# Fitting a nanobody to flowering-promoting factor 1-like protein 1

The surface this nanobody covers on flowering-promoting factor 1-like protein 1, from rosids, combines a patch of beta strands, loops offering tyrosine rings and exposed backbone, and one side of a helix.

Target sequence: MITRILHYYGGSQQQRMRRKILLHLPTNEVVSSYGSLEKILKGLGWERYYSDADHLLQFHKRTSIDLISLPRDFSKFNSIHMYDIVVKNPNVFHVRDM

Starting nanobody: QVQLQESGGGLVQPGGSLRLSCAASGFTGGIIRMSWVRQAPGEGREWVSSIFKRDGSTYYDDSVKGRFTIARDNVKNTLYLLMDSLKSDDTAVYYCTTPVLDEDTYIFDSVWGQGTQVTVSS

Computed backbone of the complex, before any changes:
């Protein structure tokens, strides 16, 4: 999963893509903060998972094998994490260029 | 490198019991959660049960609740699934799986065992 996401995304020949955005399809709104993302994820059944890793923001779903793990520092949130969110929430999110 | 090995599957009559095992090795960090997933012929993979390391909490799909018990031996680093009152609908390949954190991306990706066949047939 991770290797496939990284390979597919990294195929761009242009100078490092600077901006991708994560779109929430039901509202057609850009996810612009962890506050808004957490609210959306909780509505989808995700719960905060509190681990010893203070530098991470993590979520789990009781009836799923999936975990979501994000860098707590939002400035490190990038397209790799966005695509992971898309894969783990089918038909809810979309990643596109700005 | 994380490795998972399932064992304990077999052929059993309806109403019978089996205990599946999943030996885990290659972990350098803590395991957050381990799960059993099954796949019947021609079907997608279905989550069966999970156990969390932190508080030992367990969760079950409704179809197995009261019949299956998930347990973990932290010393042996082995996951178990105790299956009682087996039905023909439980026939499937059973996999254990665990999320592994990629330290470079902070993404979890799941590692899977090879699976063990459980066949419930009269």
């Amino acid at each position: 999963m991770i290797t496939r996401i990284l390979h597919y995304y990294g195929g761009s020949q242009q100078q490092r893509m600077r901006r991708k955005i994560l779109l929430h399809l039901p509202t057609n709104e850009v996810v612009s903060s962890y506050g808004s993302l957490e609210k959306i994820l909780k509505g989808l059944g995700w719960e905060r998972y509190y681990s010893d890793a203070d530098h991470l923001l993590q979520f789990h779903k009781r009836t799923s094998i999936d975990l979501i793990s994000l860098p707590r520092d939002f400035s490190k949130f990038n397209s790799i994490h966005m695509y992971d969110i898309v894969v783990k929430n089918p038909n809810v999110f979309h990643v596109r260029d700005m | 490198q994380v490795q998972l090995q399932e064992s304990g599957g077999g052929l059993v009559q309806p109403g019978g019991s089996l205990r599946l095992s999943c030996a885990a090795s290659g972990f350098t960090g803590g395991i957050i959660r381990m799960s059993w997933v099954r796949q019947a012929p021609g079907e997608g993979r279905e989550w069966v049960s999970s156990i969390f390391k932190r508080d030992g909490s367990t969760y079950y799909d409704d179809s197995v609740k009261g019949r299956f018990t998930i347990a973990r031996d932290n010393v042996k680093n082995t996951l178990y699934l105790l299956m009682d009152s087996l039905k023909s609908d439980d026939t499937a390949v059973y996999y254990c799986t665990t999320p592994v954190l990629d330290e470079d991306t902070y993404i979890f990706d799941s590692v899977w065992g090879q699976g063990t066949q459980v066949t419930v047939s009269s």

Numbering runs sequentially along each chain, without an antibody scheme, and CDR1, CDR2 and CDR3 are the nanobody's binding loops. All structures here are modelled, and all effects on binding are predicted from them rather than measured. Each variant is made from, and compared with, the parent sequence, meaning the best design so far.

## The target loop after His60

The binder's Phe52, in CDR2, lies against target Tyr49 and His60. Is F52R likely to strengthen binding?

Prediction: No, probably neutral, so the parent sequence stays. Arg52 still meets target Tyr49 and now hydrogen-bonds to His60, while binder Arg33 shifts from target Ile65 and Asp66 toward the backbone of Arg62. The polar gains may offset the losses.

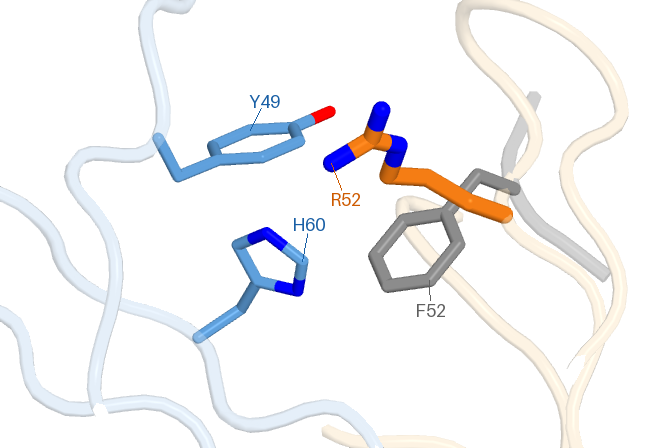
F52R beside target Tyr49 and His60, with the old side chain gray, the new one orange and target residues blue. The close-ups each come from a single predicted structure, whose polar contacts are dashed; a bond that most other predictions lack is treated as absent in the text.

In CDR1, Arg33 hydrogen-bonds to the target backbone at Lys61, Ser64, Ile65 and Asp66, and leans on Ile65 and Leu67. Where does R33A belong: stronger binder, weaker binder, or no change?

Prediction: A much weaker binder. No reliable bound structure emerges, plausibly because a methyl group can neither reach that backbone nor donate hydrogen bonds.

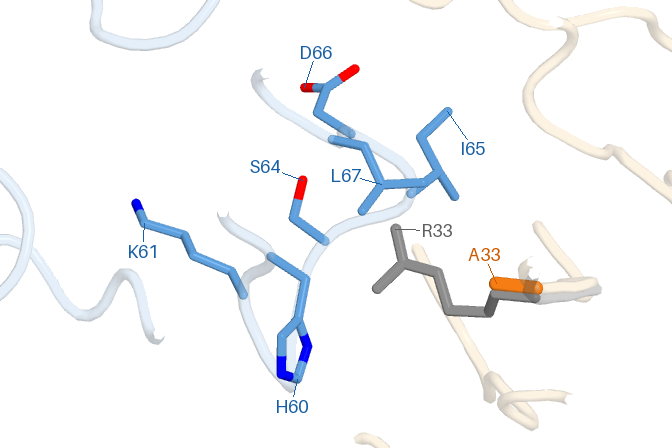
R33A with target Lys61, Ser64, Ile65 and Asp66.

## CDR3 and the target strands

The binder's Asp102 only grazes target Ile2. True or false: with D102L, the nanobody no longer binds as well as the parent sequence?

Prediction: True, it binds far less well, and its placement becomes uncertain. So faint a contact does not explain the loss; perhaps aspartate helps shape CDR3.

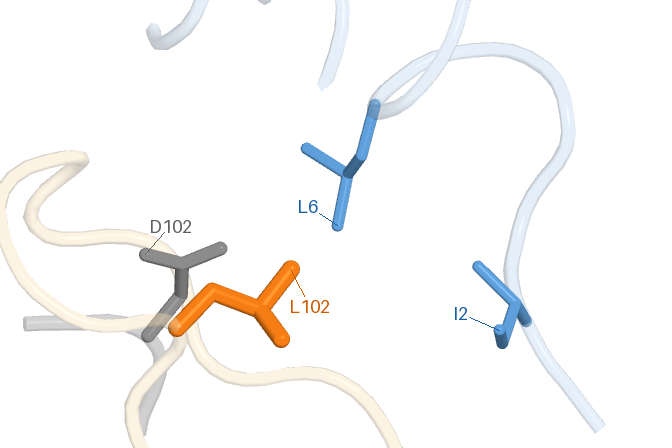
D102L near target Ile2 and Leu6.

Binder Phe108 rests on target Gln58, Leu67 and Ser69, and its backbone hydrogen-bonds to Lys88. Is F108I likely to improve binding?

Prediction: No, probably neutral, and it is not kept. Ile108 retains those partners except Gln58, while binder Arg33 loses its bond to target Asp66. The aromatic ring appears dispensable.

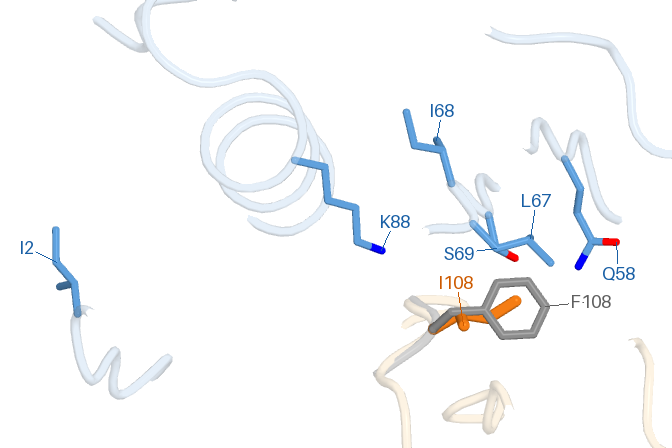
F108I with target Gln58, Leu67, Ser69 and Lys88.

Y106V+F108R replaces that same phenylalanine along with binder Tyr106, which touches target His55 and Leu56 and bonds through its backbone to Ser69. Stronger, weaker, or unchanged?

Prediction: Far weaker, with no dependable model of the complex. Lost tyrosine packing or a positive charge near target Lys88 could be responsible, but the pair cannot be separated.

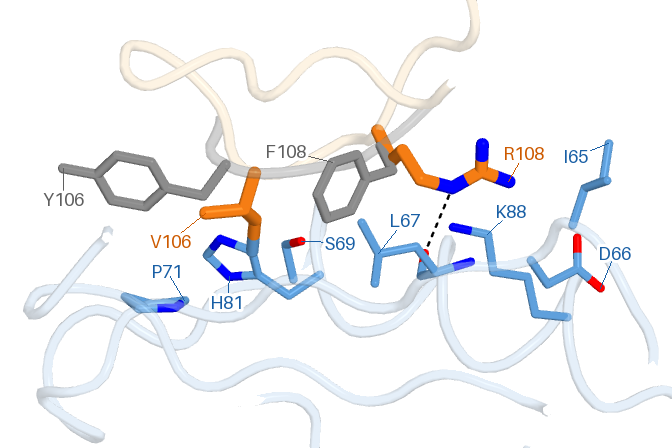
Y106V+F108R with target Leu67, Ser69, Pro71 and Lys88.

## CDR1 contacts and the target helix

The binder's Ile32 nestles against target Tyr49 and Leu67. True or false: I32N binds less well than the parent sequence?

Prediction: True, binding weakens, and the bound arrangement is unclear. Asparagine is similar in size, but its polar amide probably suits these hydrophobic neighbours poorly.

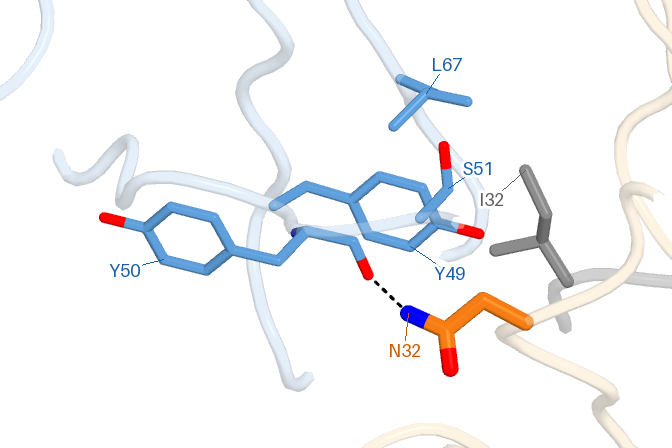
I32N beside target Tyr49 and Leu67.

Ile107, in CDR3, sits on the target helix at Ile80, His81 and Asp84. Is I107Y likely to strengthen binding?

Prediction: No, it probably weakens it greatly. The new contacts cannot be assigned with confidence, but a long phenol ring may not fit where a compact, branched side chain does.

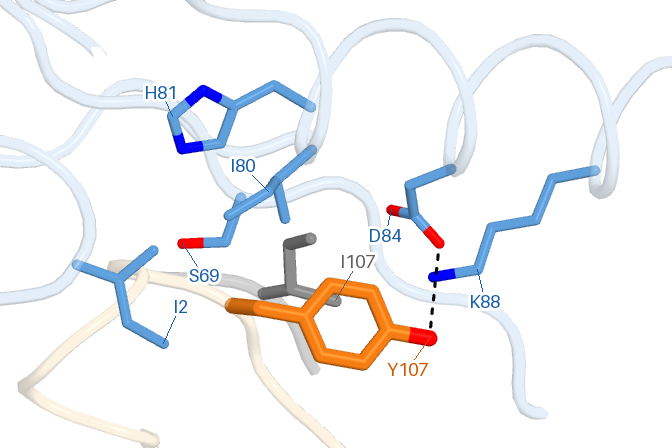
I107Y with target Ile80, His81 and Asp84.

R33F+I107F changes both the binder's arginine on the target loop backbone and its isoleucine on the helix. Which bin: stronger, weaker, or no change?

Prediction: Much weaker, without a trustworthy placement. Phenylalanine lacks arginine's hydrogen-bond donors and might crowd the helix, so either mutation could account for it.

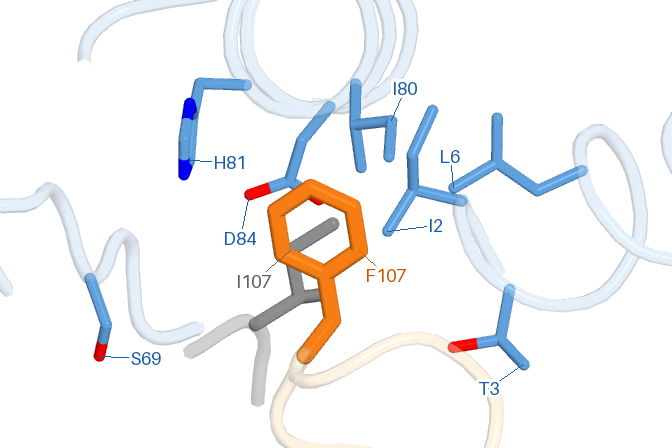
The I107F mutation with target Ile80, His81 and Asp84.

R33E reverses the charge of binder Arg33, which bonds to the target backbone between Lys61 and Asp66. True or false: this variant falls short of the parent sequence?

Prediction: True, it binds far less well, and no convincing complex forms. Backbone carbonyl oxygens need hydrogen-bond donors, and a negatively charged glutamate would likely repel them instead.

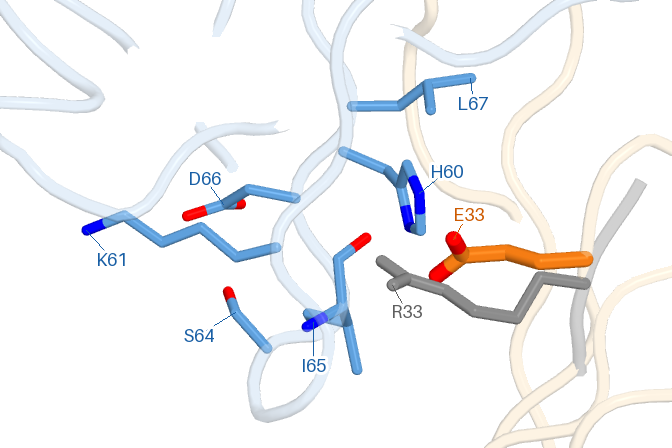
R33E with target Lys61, Ser64, Ile65 and Asp66.

## Around target Tyr49, His60 and Ile65

Binder Phe52 contacts target Tyr49 and His60, while Ser110 in CDR3 merely brushes target Ile65. Is F52L+S110H likely to strengthen binding?

Prediction: Yes, likely, and this becomes the parent sequence. Leu52 keeps the same partners, and His110 lies against target Ile65 and hydrogen-bonds to its backbone. Binder Arg33 trades target Ile65 and Asp66 for bonds to His60 and the Arg62 backbone, and the backbone of binder Ile32 bonds to target Tyr49. The interface may settle more comfortably, though this variant alone credits neither mutation.

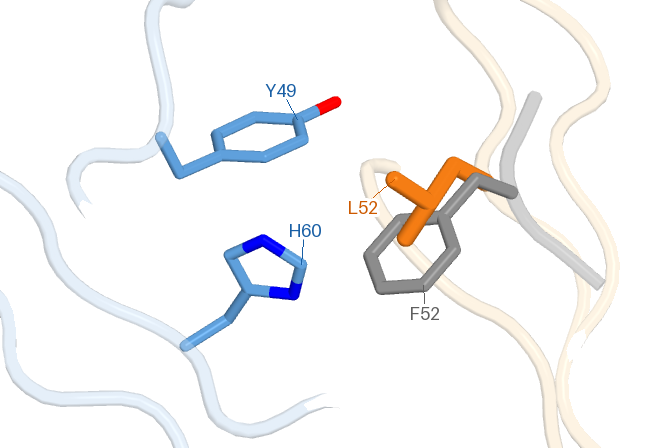
The F52L mutation beside target Tyr49 and His60.

Binder Arg33 now bonds to target His60 and the backbone of Lys61, Arg62 and Ser64, while binder His110 holds target Ile65. Is R33A+H110D stronger, weaker, or unchanged?

Prediction: Far weaker, with no reliable structure to inspect. R33A alone is very damaging in the starting design and may suffice here, leaving the effect of Asp110 unknown.

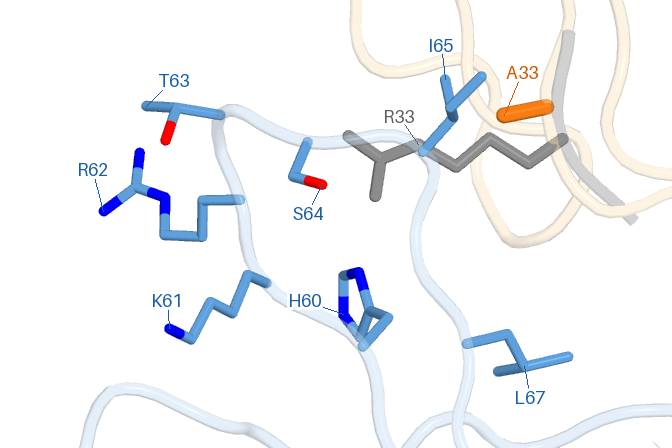
The R33A mutation with target His60, Lys61, Arg62 and Ser64.

The binder's Leu52 rests against target Tyr49 and His60. True or false: with L52R, binding drops below that of the parent sequence?

Prediction: True, it binds less well. Arg52 keeps both contacts and adds a hydrogen bond to target His60, so contacts alone do not explain this. Stripping water from a charged group may cost more than the bond repays. Arginine ties with phenylalanine earlier yet loses to leucine, which hints that leucine suits the position better than either.

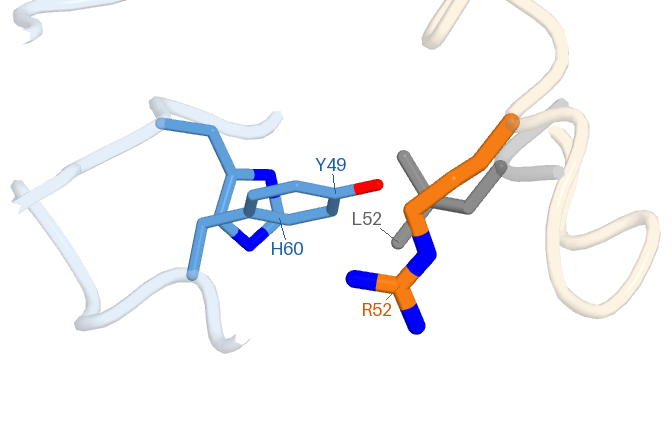
L52R beside target Tyr49 and His60.

I32V+L52V shortens binder Ile32, which touches target Tyr49 and Leu67, and binder Leu52, which touches Tyr49 and His60. Is stronger binding likely?

Prediction: No, probably neutral, and neither is carried forward. Both valines still reach target Tyr49 but give up Leu67 and His60, respectively. Hydrophobic contact with the tyrosine may be what matters most.

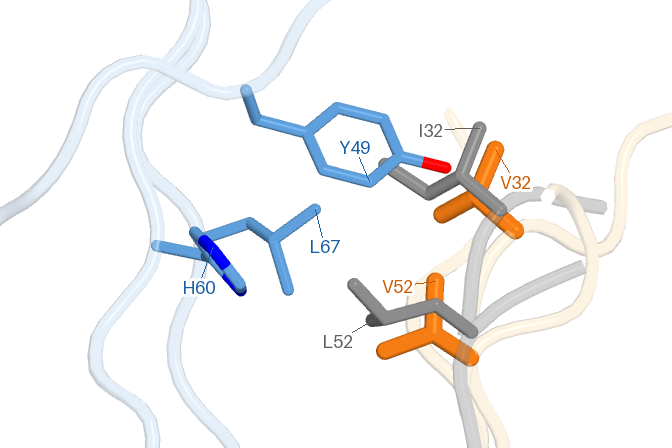
I32V+L52V with target Tyr49, His60 and Leu67.

R33K puts lysine in place of the binder arginine that bonds to target His60 and the adjoining backbone and leans on Leu67. Stronger binder, weaker binder, or no change?

Prediction: Stronger binder, and the new parent sequence. Lys33 keeps the bonds to target Lys61 and Ser64 and the Leu67 contact, but drops His60 and Arg62. Binder Ser35 now touches target Ile65, and binder Arg54 touches target Tyr49, which loses its bond to binder Ile32. Unlike alanine, phenylalanine or glutamate, lysine remains a positive hydrogen-bond donor, and its smaller tip may fit the loop better.

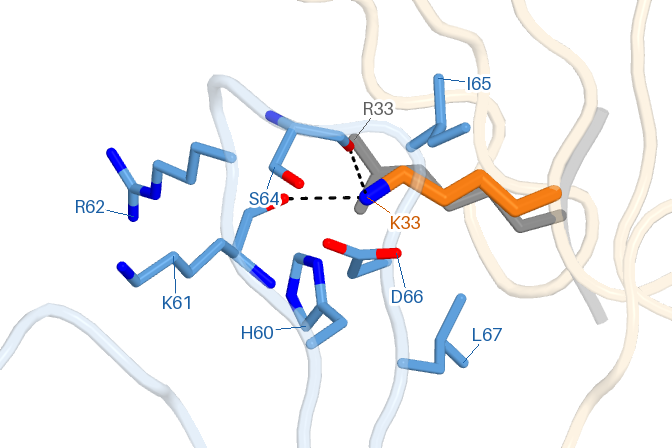
R33K with target His60, Lys61, Ser64 and Leu67.

## The flanks of CDR1 and CDR2

The binder's Gly30 has no consistent contact with the target. True or false: G30S binds less well than the parent sequence?

Prediction: False; it binds about as well, and glycine stays. Ser30 finds no lasting partner either, which probably explains the indifference.

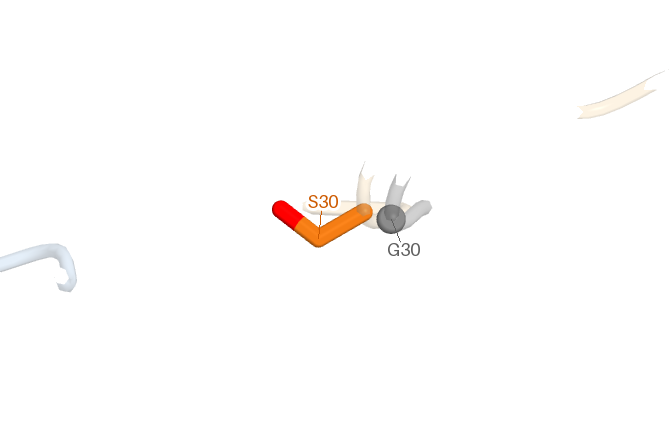
G30S, with no target residue close enough to be drawn.

Arg54, in CDR2, lies along target Tyr49 and Tyr50 and hydrogen-bonds to the Tyr50 backbone. Is R54Q likely to strengthen binding?

Prediction: No, probably neutral, so arginine remains. Gln54 reproduces those contacts, binder Ile32 regains its bond to target Tyr49, and binder Ile107 reaches target Ile2. A long polar side chain seems sufficient here without a charge.

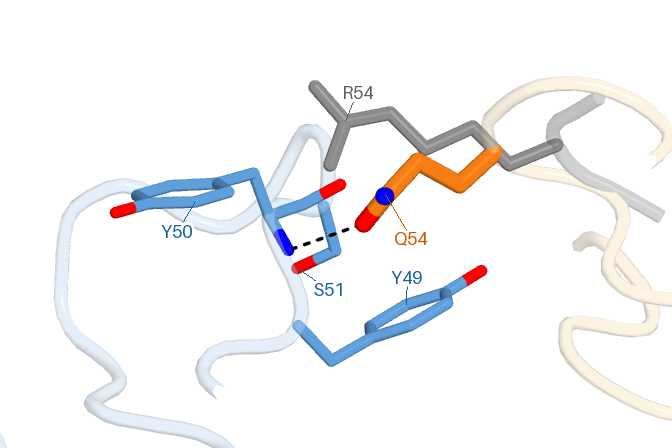
R54Q with target Tyr49, Tyr50 and Ser51.

## CDR3 over target Leu67 and Ile65

In this parent sequence, binder Phe108 covers target Gln58, Leu67, Ile68 and Ser69. How would you sort F108A: stronger, weaker, or no change?

Prediction: Stronger, and it joins the parent sequence. Of those partners Ala108 keeps only Leu67, and its backbone bonds to target Lys88, as in the starting design. The backbones of binder Ile32 and Arg54 gain bonds to target Tyr49. Binder Lys33 bonds to target His60 but leaves Leu67, and binder Ser35 leaves target Ile65. Since isoleucine is neutral earlier, it may take a much smaller side chain to let the nanobody reseat.

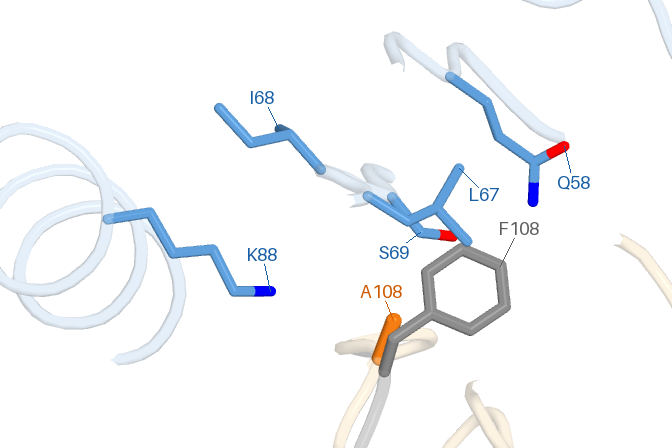
F108A with target Gln58, Leu67, Ser69 and Lys88.

Binder His110 touches target Ile65 and hydrogen-bonds to its backbone. True or false: restoring serine with H110S weakens binding?

Prediction: False; it binds about as well, and the parent sequence keeps histidine. Ser110 scarcely reaches target Ile65, which binder Ser35 touches again, while binder Lys33 loses its bond to target His60. This points toward Leu52 as the source of the F52L+S110H gain, although the surrounding sequence has since changed.

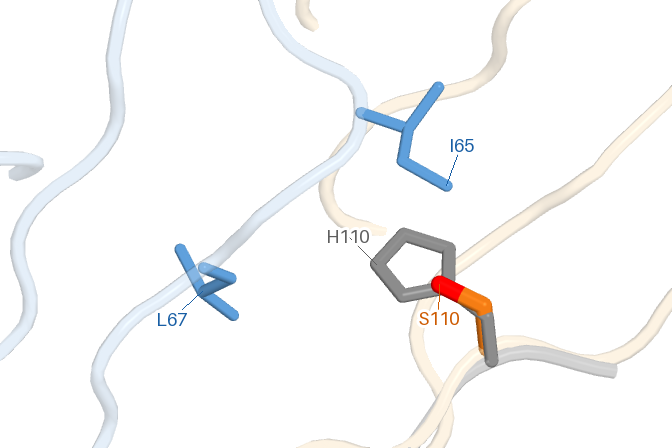
H110S beside target Ile65 and Leu67.

## The whole interface

The best design carries R33K+F52L+F108A+S110H. It is predicted to bind far better than the starting nanobody, and its interface is modelled with confidence.

Final sequence: QVQLQESGGGLVQPGGSLRLSCAASGFTGGIIKMSWVRQAPGEGREWVSSILKRDGSTYYDDSVKGRFTIARDNVKNTLYLLMDSLKSDDTAVYYCTTPVLDEDTYIADHVWGQGTQVTVSS

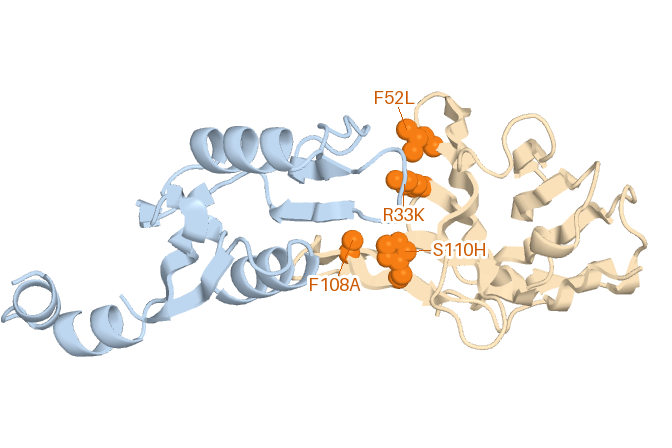
The final complex, with the target pale blue, the binder pale orange and side chains that differ from the start as orange spheres.

What, then, does this target want? Most clearly, the predictions favor a long, positively charged donor at binder position 33, facing the backbone of target Lys61 and Ser64, with lysine ahead of arginine. Against target Tyr49 they favor aliphatic side chains at binder positions 32 and 52: isoleucine and leucine, or valine at both.

In CDR3 they favor Ile107 on the target helix and a small alanine at 108 over target Leu67. Binder Asp102 is worth keeping despite its scant contact, as is Tyr106, although it is never changed alone. Binder positions 30, 54 and 110 tolerate serine, glutamine and serine, respectively.

In the binder, the predictions argue against removing or reversing the charge at 33, and against asparagine at 32, arginine in place of Leu52, leucine at 102 and a bulky aromatic ring at 107.